The starting design was a 65-residue helical minibinder that lay against the chemotaxis protein CheW from Alicyclobacillus, mainly through its second and third helices. All structures and binding effects described here were computed, and none was measured.

Target sequence: MSERQYILFSVADEQYGVPVEQVQSVERMLPIAHVPKTLPFIKGVVNLRGVVTPVLDLRERFGFPPAEADADTRIVVVQVERFLVGLIVDAVDDVVSIDASAVEPPPAMVGGVEAEYLHGVVRREDRVLILLNLTRVLSHAEERQLREAEKSVTG

Starting binder sequence: PDEFERMVELFEELFRENGLLEEVEEIIEWFREQARKNGSKWLSAFLLIMLAYAEEQGILEEEEQ

The predicted pose of the binder on its target:
């Protein structure tokens, strides 16, 4: 009843999870169209079955040293509000069920990631699973600007 | 009118008002060229990238003063 499924993935030797219902797909690396002069953590865009999706490098976004893609590298495509976003991760590990009561509040920082990007942590065997807060990827101010723009379009 | 182009115009004005239009002009023109046939398919990527850039430049306003 209070259990929730998470897709587990690795970034910089840490294990993260996002709720399965927020994940649209998991892709192998696709050709990325580079957007000129964009931010370092925005690698560009990919075409996912006709849907152009921005792709973010989570190592860069979280401030970890960059790493080259390899055969295990994946793009985890998630829905954040009304946006699709591709998250480049080092590997996709597993899908697990986690009871909400097992989720502990995040510390100020874990694995080099600040708490504002975290939903919570879960102790699992001898490691810590870091649950990401995907809604914090897009700031409150950015959402407000989009809502104002939508009103002017729909007038 | 095309929703993609309307959003382009809104962000052009935002960046122009803040003296930053030249900084993002190449990004905007790249998206215009890519989206010429299918602007709606490019809308989400454009919005996310423009908002991320505006936030990095500190020109997005918060509700509180």
């Amino acid at each position: 009843m209070s259990e929730r499924q998470y897709i587990l993935f690795s970034v910089a030797d840490e294990q993260y999870g996002v709720p399965v219902e927020q994940v649209q797909s998991v892709e192998r690396m696709l050709p990325i169209a580079h957007v000129p002069k964009t931010l370092p953590f925005i690698k560009g865009v990919v075409n996912l079955r006709g849907v152009v999706t921005p792709v973010l490098d989570l190592r860069e976004r979280f401030g970890f040293p960059p790493a080259e893609a390899d055969a295990d590298t994946r793009i985890v495509v998630v829905q954040v509000e009304r946006f699709l976003v591709g998250l480049i991760v080092d590997a996709v590990d597993d899908v697990v069920s986690i009871d909400a009561s097992a989720v502990e509040p995040p510390p100020a920082m874990v694995g080099g990631v600040e708490a504002e990007y975290l939903h919570g942590v879960v102790r699992r065997e001898d490691r810590v699973l870091i649950l990401l807060n995907l809604t914090r990827v897009l700031s409150h101010a950015e959402e407000r600007q989009l809502r104002e723009a939508e009103k002017s379009v729909t007038g | 009118p095309d929703e993609f182009e309307r959003m382009v115009e809104l962000f052009e004005e935002l960046f122009r008002e803040n003296g930053l239009l030249e900084e993002v002009e190449e990004i905007i023109e790249w998206f215009r060229e890519q989206a010429r046939k299918n602007g709606s398919k490019w809308l989400s990527a454009f919005l996310l990238i423009m908002l991320a850039y505006a936030e990095e430049q500190g020109i997005l306003e918060e509700e509180e003063q």

On binder helix 2, Glu26, Ile27, Trp30 and Phe31 lined a target loop running from Ala33 to Thr38, with Glu26 forming a salt bridge to target Lys37. On helix 3, Trp42, Leu48 and Ile49 covered a hydrophobic target surface made of Ile42, Val45, Val52, Pro54 and Leu138. Other parts of helix 3, together with helix 1 and the binder's tail, met the target's C-terminal stretch from Glu142 to Val153. This design was the first baseline, and each new design was built on and compared with the baseline current at the time.

The short version for L60V was likely no change in binding. Leu60, in the binder's tail, had rested against target Glu142 and Gln145, whereas the shorter valine only grazed Gln145. These contacts between a hydrocarbon side chain and polar residues apparently contributed little. The baseline kept leucine.

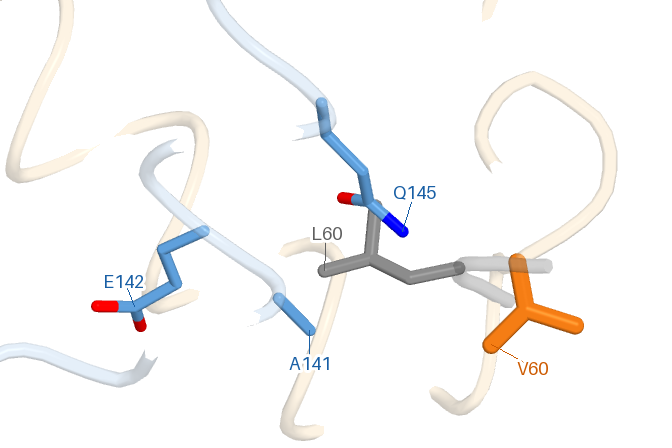
L60V is shown near target Ala141, Glu142 and Gln145, with the old side chain in gray, the new one in orange and the target's residues in blue. Throughout, dashed lines are the polar contacts of just the one model drawn; only those that persist from model to model count as bonds in the text.

When the binder underwent L48E, its complex with the target was predicted to form less readily. Leu48 on helix 3 had sat against target Pro54 and Leu138, and with glutamate there the binder could not be placed reliably. The probable cause was the cost of burying a charge in a hydrophobic patch. The swap was dropped.

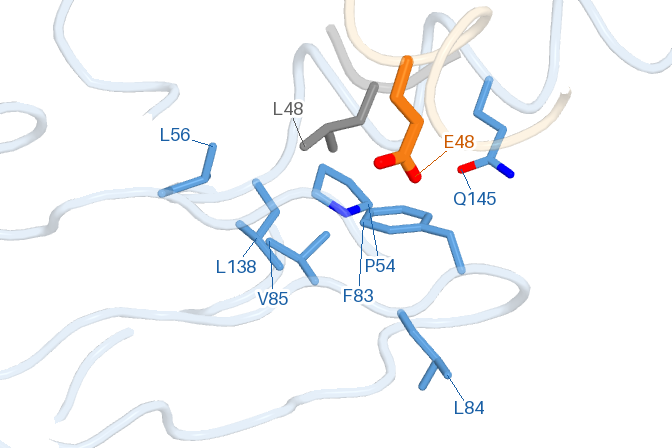
L48E is shown with target Pro54, Leu56, Phe83, Val85 and Leu138.

Against the target, A52L made for a better predicted binder. Ala52 on helix 3 had scarcely reached target Leu39, Ile42 and Glu142. Leucine settled against target Ile42 and Leu56, and binder Leu48 gained a contact with target Val85. The larger side chain probably filled hydrophobic space that alanine had left open. This design became the baseline.

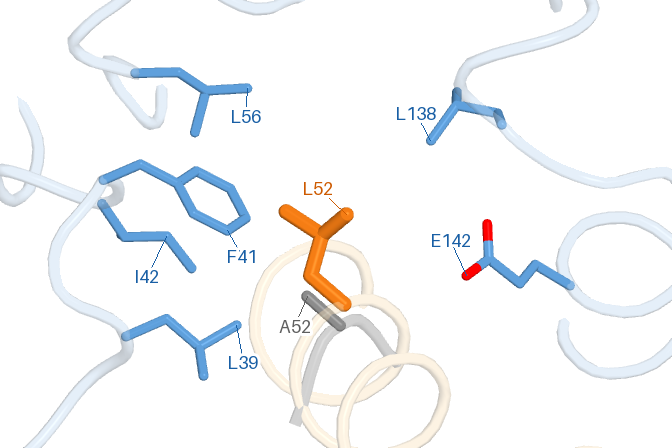
A52L is shown with target Leu39, Ile42, Leu56 and Leu138.

The verdict on E55D was improved binding in the prediction. In the baseline, Glu55 on helix 3 had no persistent target partner, while aspartate lay against target Glu142, bringing two negative charges close. Elsewhere, binder Met7 picked up target Glu150 and binder Leu51 lost target Gln145. Since like charges repel, the local contacts did not explain the gain. The swap was carried forward.

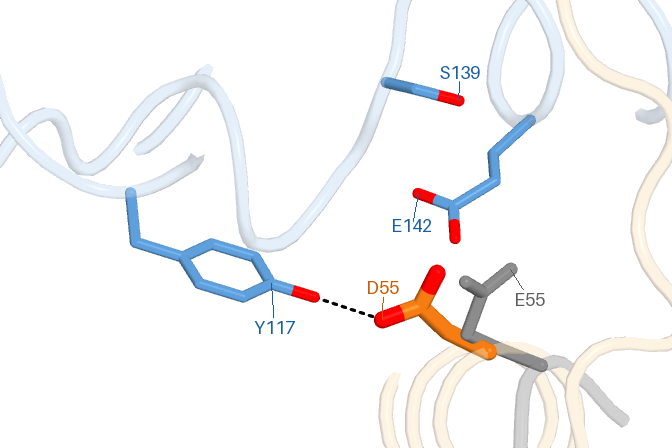
E55D is shown with target Tyr117, Ser139 and Glu142.

In short, Y53E+E56H likely gave better binding. Both helix 3 positions touched target Leu39 before and after the swaps. Glu53 also reached target Thr38 and formed a hydrogen bond to the Leu39 backbone, a role that suits a carboxylate beside an exposed loop. Binder Ile27 gained target Val35, and binder Asp55 gained a hydrogen bond to target Ser139, while binder Met7, Leu10 and Leu51 each lost a contact. The backbone bond was a plausible contributor, but neither swap was tested alone. Both entered the baseline.

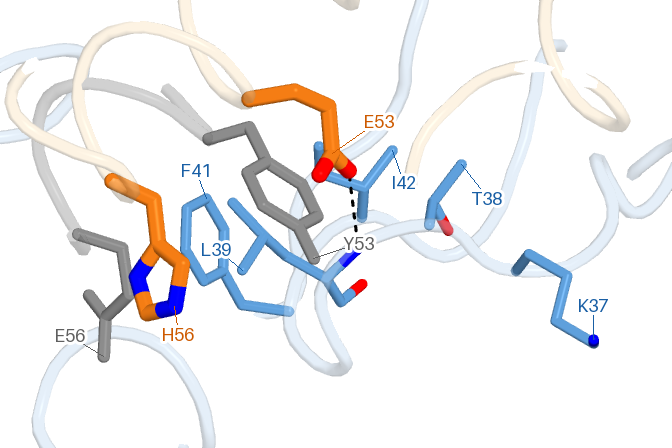
Y53E+E56H is shown with target Lys37, Thr38, Leu39, Phe41 and Ile42.

With W42Q in the binder, the complex was expected to form far less readily. Trp42 on helix 3 had lain against Val52 on a target strand, and the glutamine design yielded no trustworthy bound arrangement. A smaller, polar amide presumably could not replace the broad ring covering this hydrophobic spot. Tryptophan stayed.

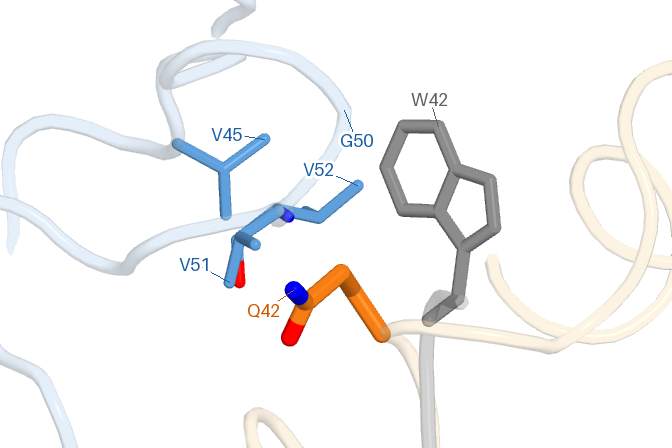
W42Q is shown laid onto the earlier design's pose, with target Val45, Gly50, Val51 and Val52.

R6Q made for a worse binder against the target, as modelled. Neither arginine nor glutamine at this helix 1 position held a lasting contact with the target, so the interface offered no direct explanation. The loss of a positive charge from a very acidic binder may have mattered. The baseline retained Arg6.

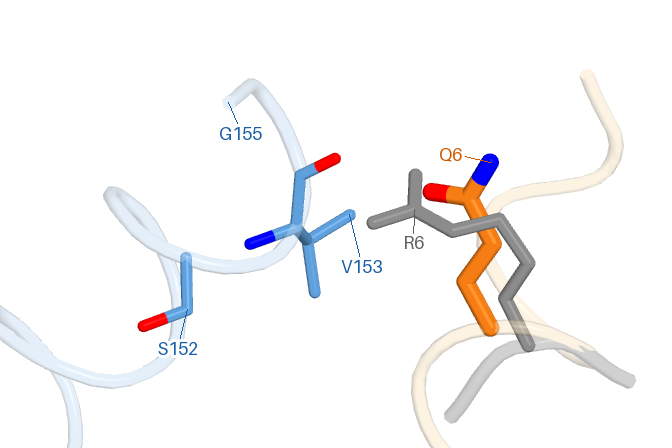
R6Q is shown with target Ser152, Val153 and Gly155.

The computed verdict on E61T was reduced binding. Glutamate and threonine at this tail position both merely brushed target Gln145. Binder Met7 lost a contact with target Val153, but nothing at the swapped site accounted for the decline. The swap was not kept.

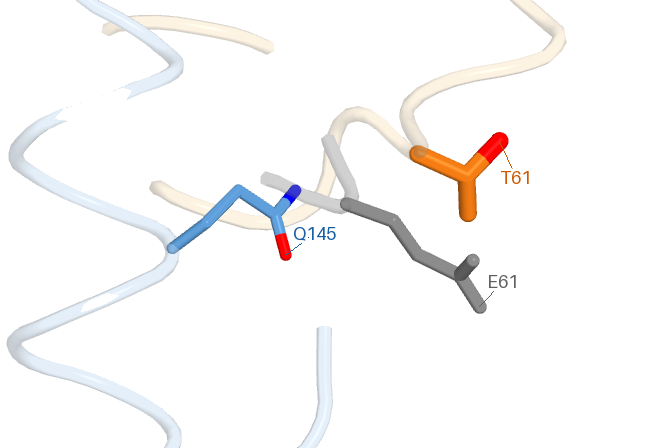
E61T is shown beside target Gln145, with the old binder laid onto the new pose.

The short version for W30D was likely much worse binding. Trp30 on helix 2 had spanned target Ala33, Val35, Pro36 and Val45, and aspartate retained only Pro36. A new contact between binder Leu51 and target Glu142 did not compensate. The swap probably uncovered a nonpolar surface and left a charge beside it, and it was discarded.

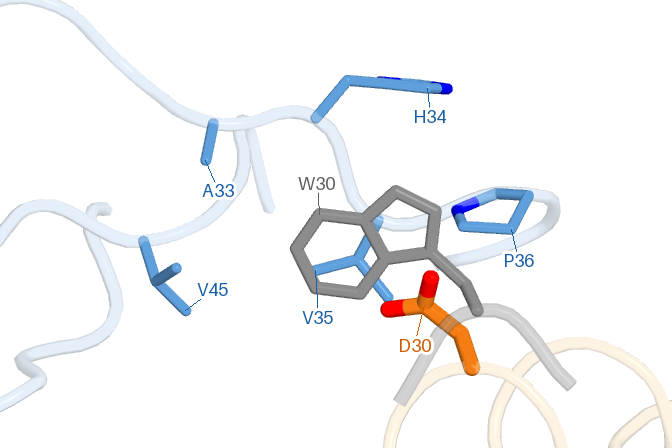
W30D is shown with target Ala33, His34, Val35, Pro36 and Val45.

After E62T, the complex was predicted to form about as readily as before. Threonine in the binder's tail made fuller contact with target Gln145 than glutamate had. Binder Trp30 gained a hydrogen bond to the backbone of target His34, while binder Asp55 lost its bond to target Ser139. These changes may have offset each other, and the baseline stood.

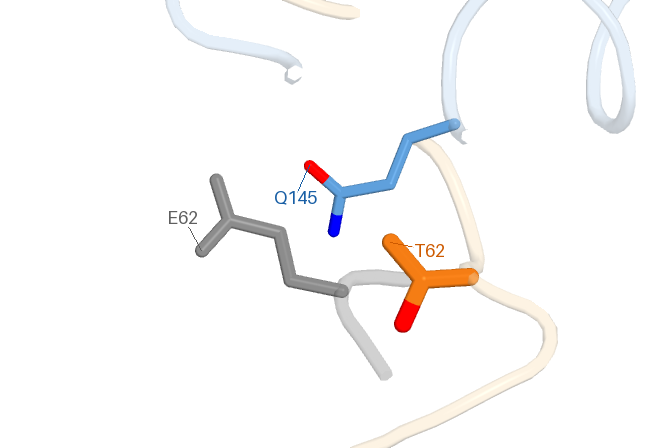
E62T is shown beside target Gln145, with the old binder superimposed on the new pose.

Against the target, E62P made for an essentially unchanged binder in the prediction. Proline, like glutamate, only skimmed target Gln145, and binder Met7 lost its contact with target Val153. Tolerance of glutamate, threonine and proline suggested that little depended on this tail side chain. Glu62 remained.

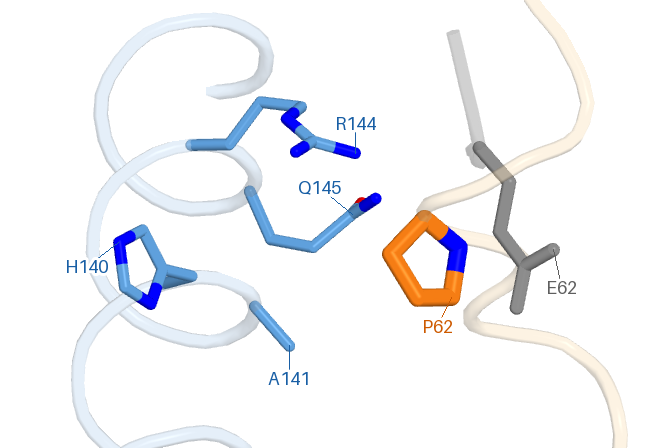
E62P is shown with target His140, Ala141, Arg144 and Gln145.

The verdict on L47R was improved predicted binding. In the baseline, Leu47 on helix 3 had made only glancing contact with target Phe83 and Val153. Arginine lay against Phe83 and formed a salt bridge with target Glu150. Its long stem and charged tip seemed to suit this mixed surface, despite the nearby positive charge of target Arg82. Binder Lys41 also gained target Val52, while binder Met7 lost Val153. This design became the baseline.

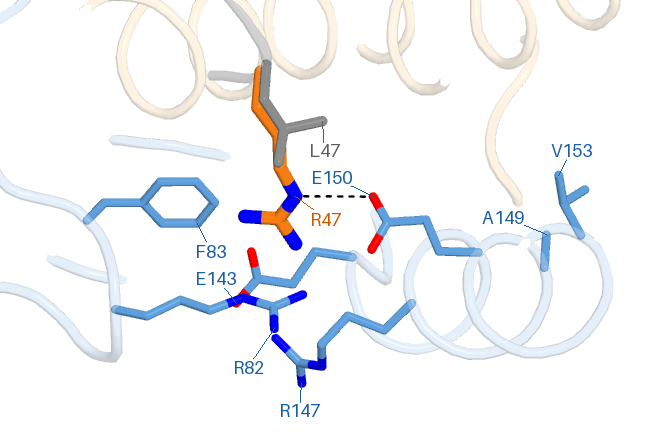
L47R is shown with target Arg82, Phe83, Glu150 and Val153.

In brief, K41S likely gave far worse binding. Lys41 on helix 3 had leaned on target Val52, and with serine this gave way to a hydrogen bond between the two backbones. Binder Trp42 gained target Val45, but binder Leu52 lost target Leu56. The nonpolar part of lysine may have been useful in itself, or its removal may have shifted the helix and unseated Leu52. Lysine was retained.

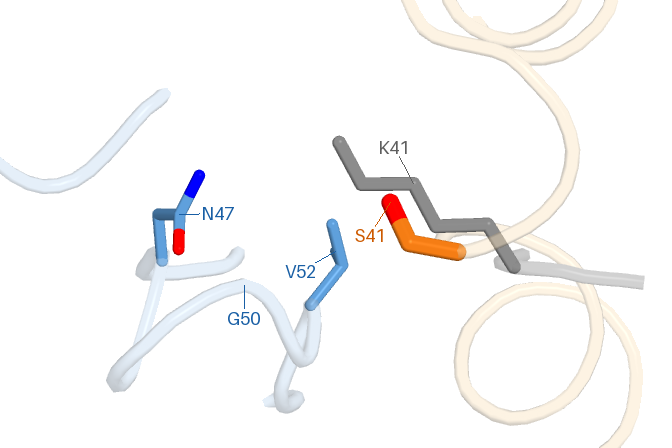
K41S is shown with target Asn47, Gly50 and Val52.

When the binder underwent E63F, the complex was expected to form about as readily. Glu63 in the tail had been in marginal contact with target Arg136, whereas phenylalanine rested on target Gln145 and Ala149. The salt bridge from binder Arg47 to target Glu150 disappeared. The added aromatic contact brought no evident net benefit, and the swap was left out.

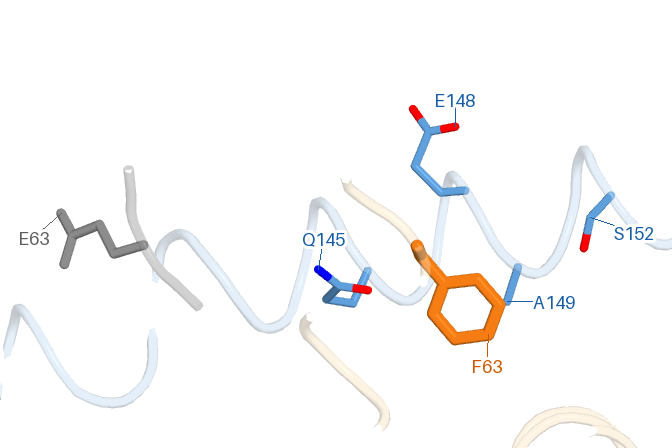
E63F is shown with target Gln145, Glu148, Ala149 and Ser152, with the old binder laid onto the new pose.

Against the target, W30F made for a worse predicted binder. Phenylalanine on helix 2 kept target Val35 and Pro36 but no longer reached Ala33, although binder Trp42 gained target Val45. The penalty was smaller than with aspartate, which suggested that an aromatic ring did part of the job and the larger tryptophan did more. The baseline kept Trp30.

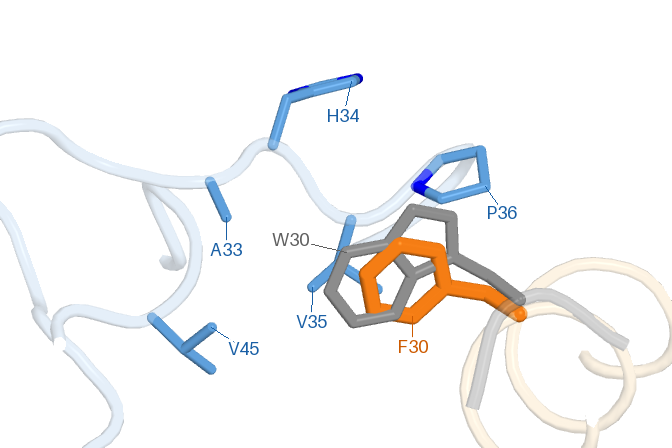
W30F is shown with target Ala33, His34, Val35, Pro36 and Val45.

The modelled verdict on S44G was roughly unchanged binding. Ser44 on helix 3 had lightly touched target Arg82, and glycine made no consistent contact. Binder Arg47 again lost its salt bridge to target Glu150 without a clear cost, so that bridge alone probably did not account for the benefit of arginine. Serine stayed.

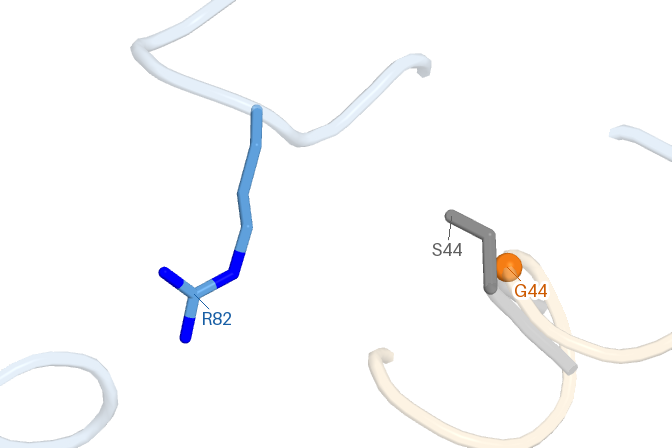
S44G is shown beside target Arg82.

The short version for M7L was likely worse binding. Met7 on helix 1 had reached target Glu150, while leucine found no stable partner. The flexible, unbranched methionine may have crossed a gap that leucine could not, although its contacts had come and gone in earlier designs without tracking the outcome. The swap was rejected.

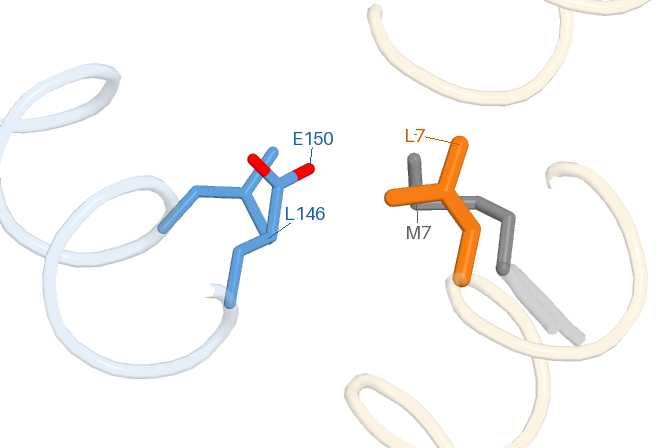
M7L is shown with target Leu146 and Glu150.

The best design overall carried L47R+A52L+Y53E+E55D+E56H. It was predicted to bind far better than the starting design, and its interface was modelled with confidence.

Final binder sequence: PDEFERMVELFEELFRENGLLEEVEEIIEWFREQARKNGSKWLSAFRLIMLLEADHQGILEEEEQ

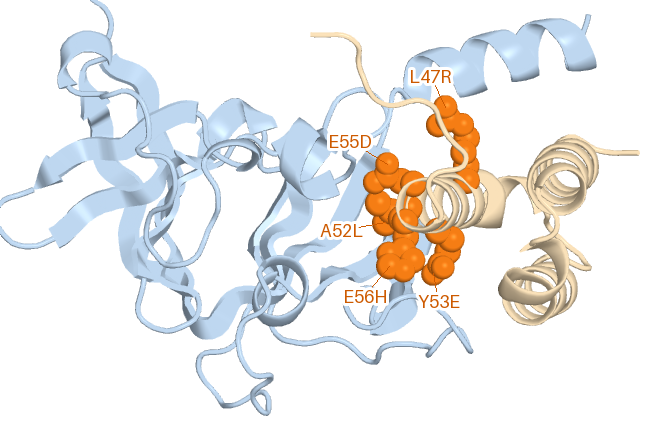
The final complex is shown with the target in pale blue, the binder in pale orange and the side chains that differ from the start as orange spheres.

Taken together, the predictions favored a binder that covered the target's hydrophobic strands and the adjoining loop with large side chains. Tryptophan was preferred at binder position 30, across target Ala33, Val35 and Pro36, and at position 42, where it shared target Val52 with the long side chain of binder Lys41. Leucine suited binder position 48, against target Pro54, Phe83 and Val85, and position 52, against target Ile42, Leu56 and Leu138.

Around this core, the predictions favored arginine at binder position 47, beside target Phe83 and Glu150, and the binder pair Glu53 and His56 at target Leu39. They also favored binder Asp55, Arg6, Met7 and Glu61, for less evident reasons. The swaps tried at binder positions 44, 60, 62 and 63 made little difference, even when they added contacts. The changes the predictions most clearly argued against were an acidic residue at position 30 or 48 and a smaller side chain at position 30, 41 or 42, particularly a polar one.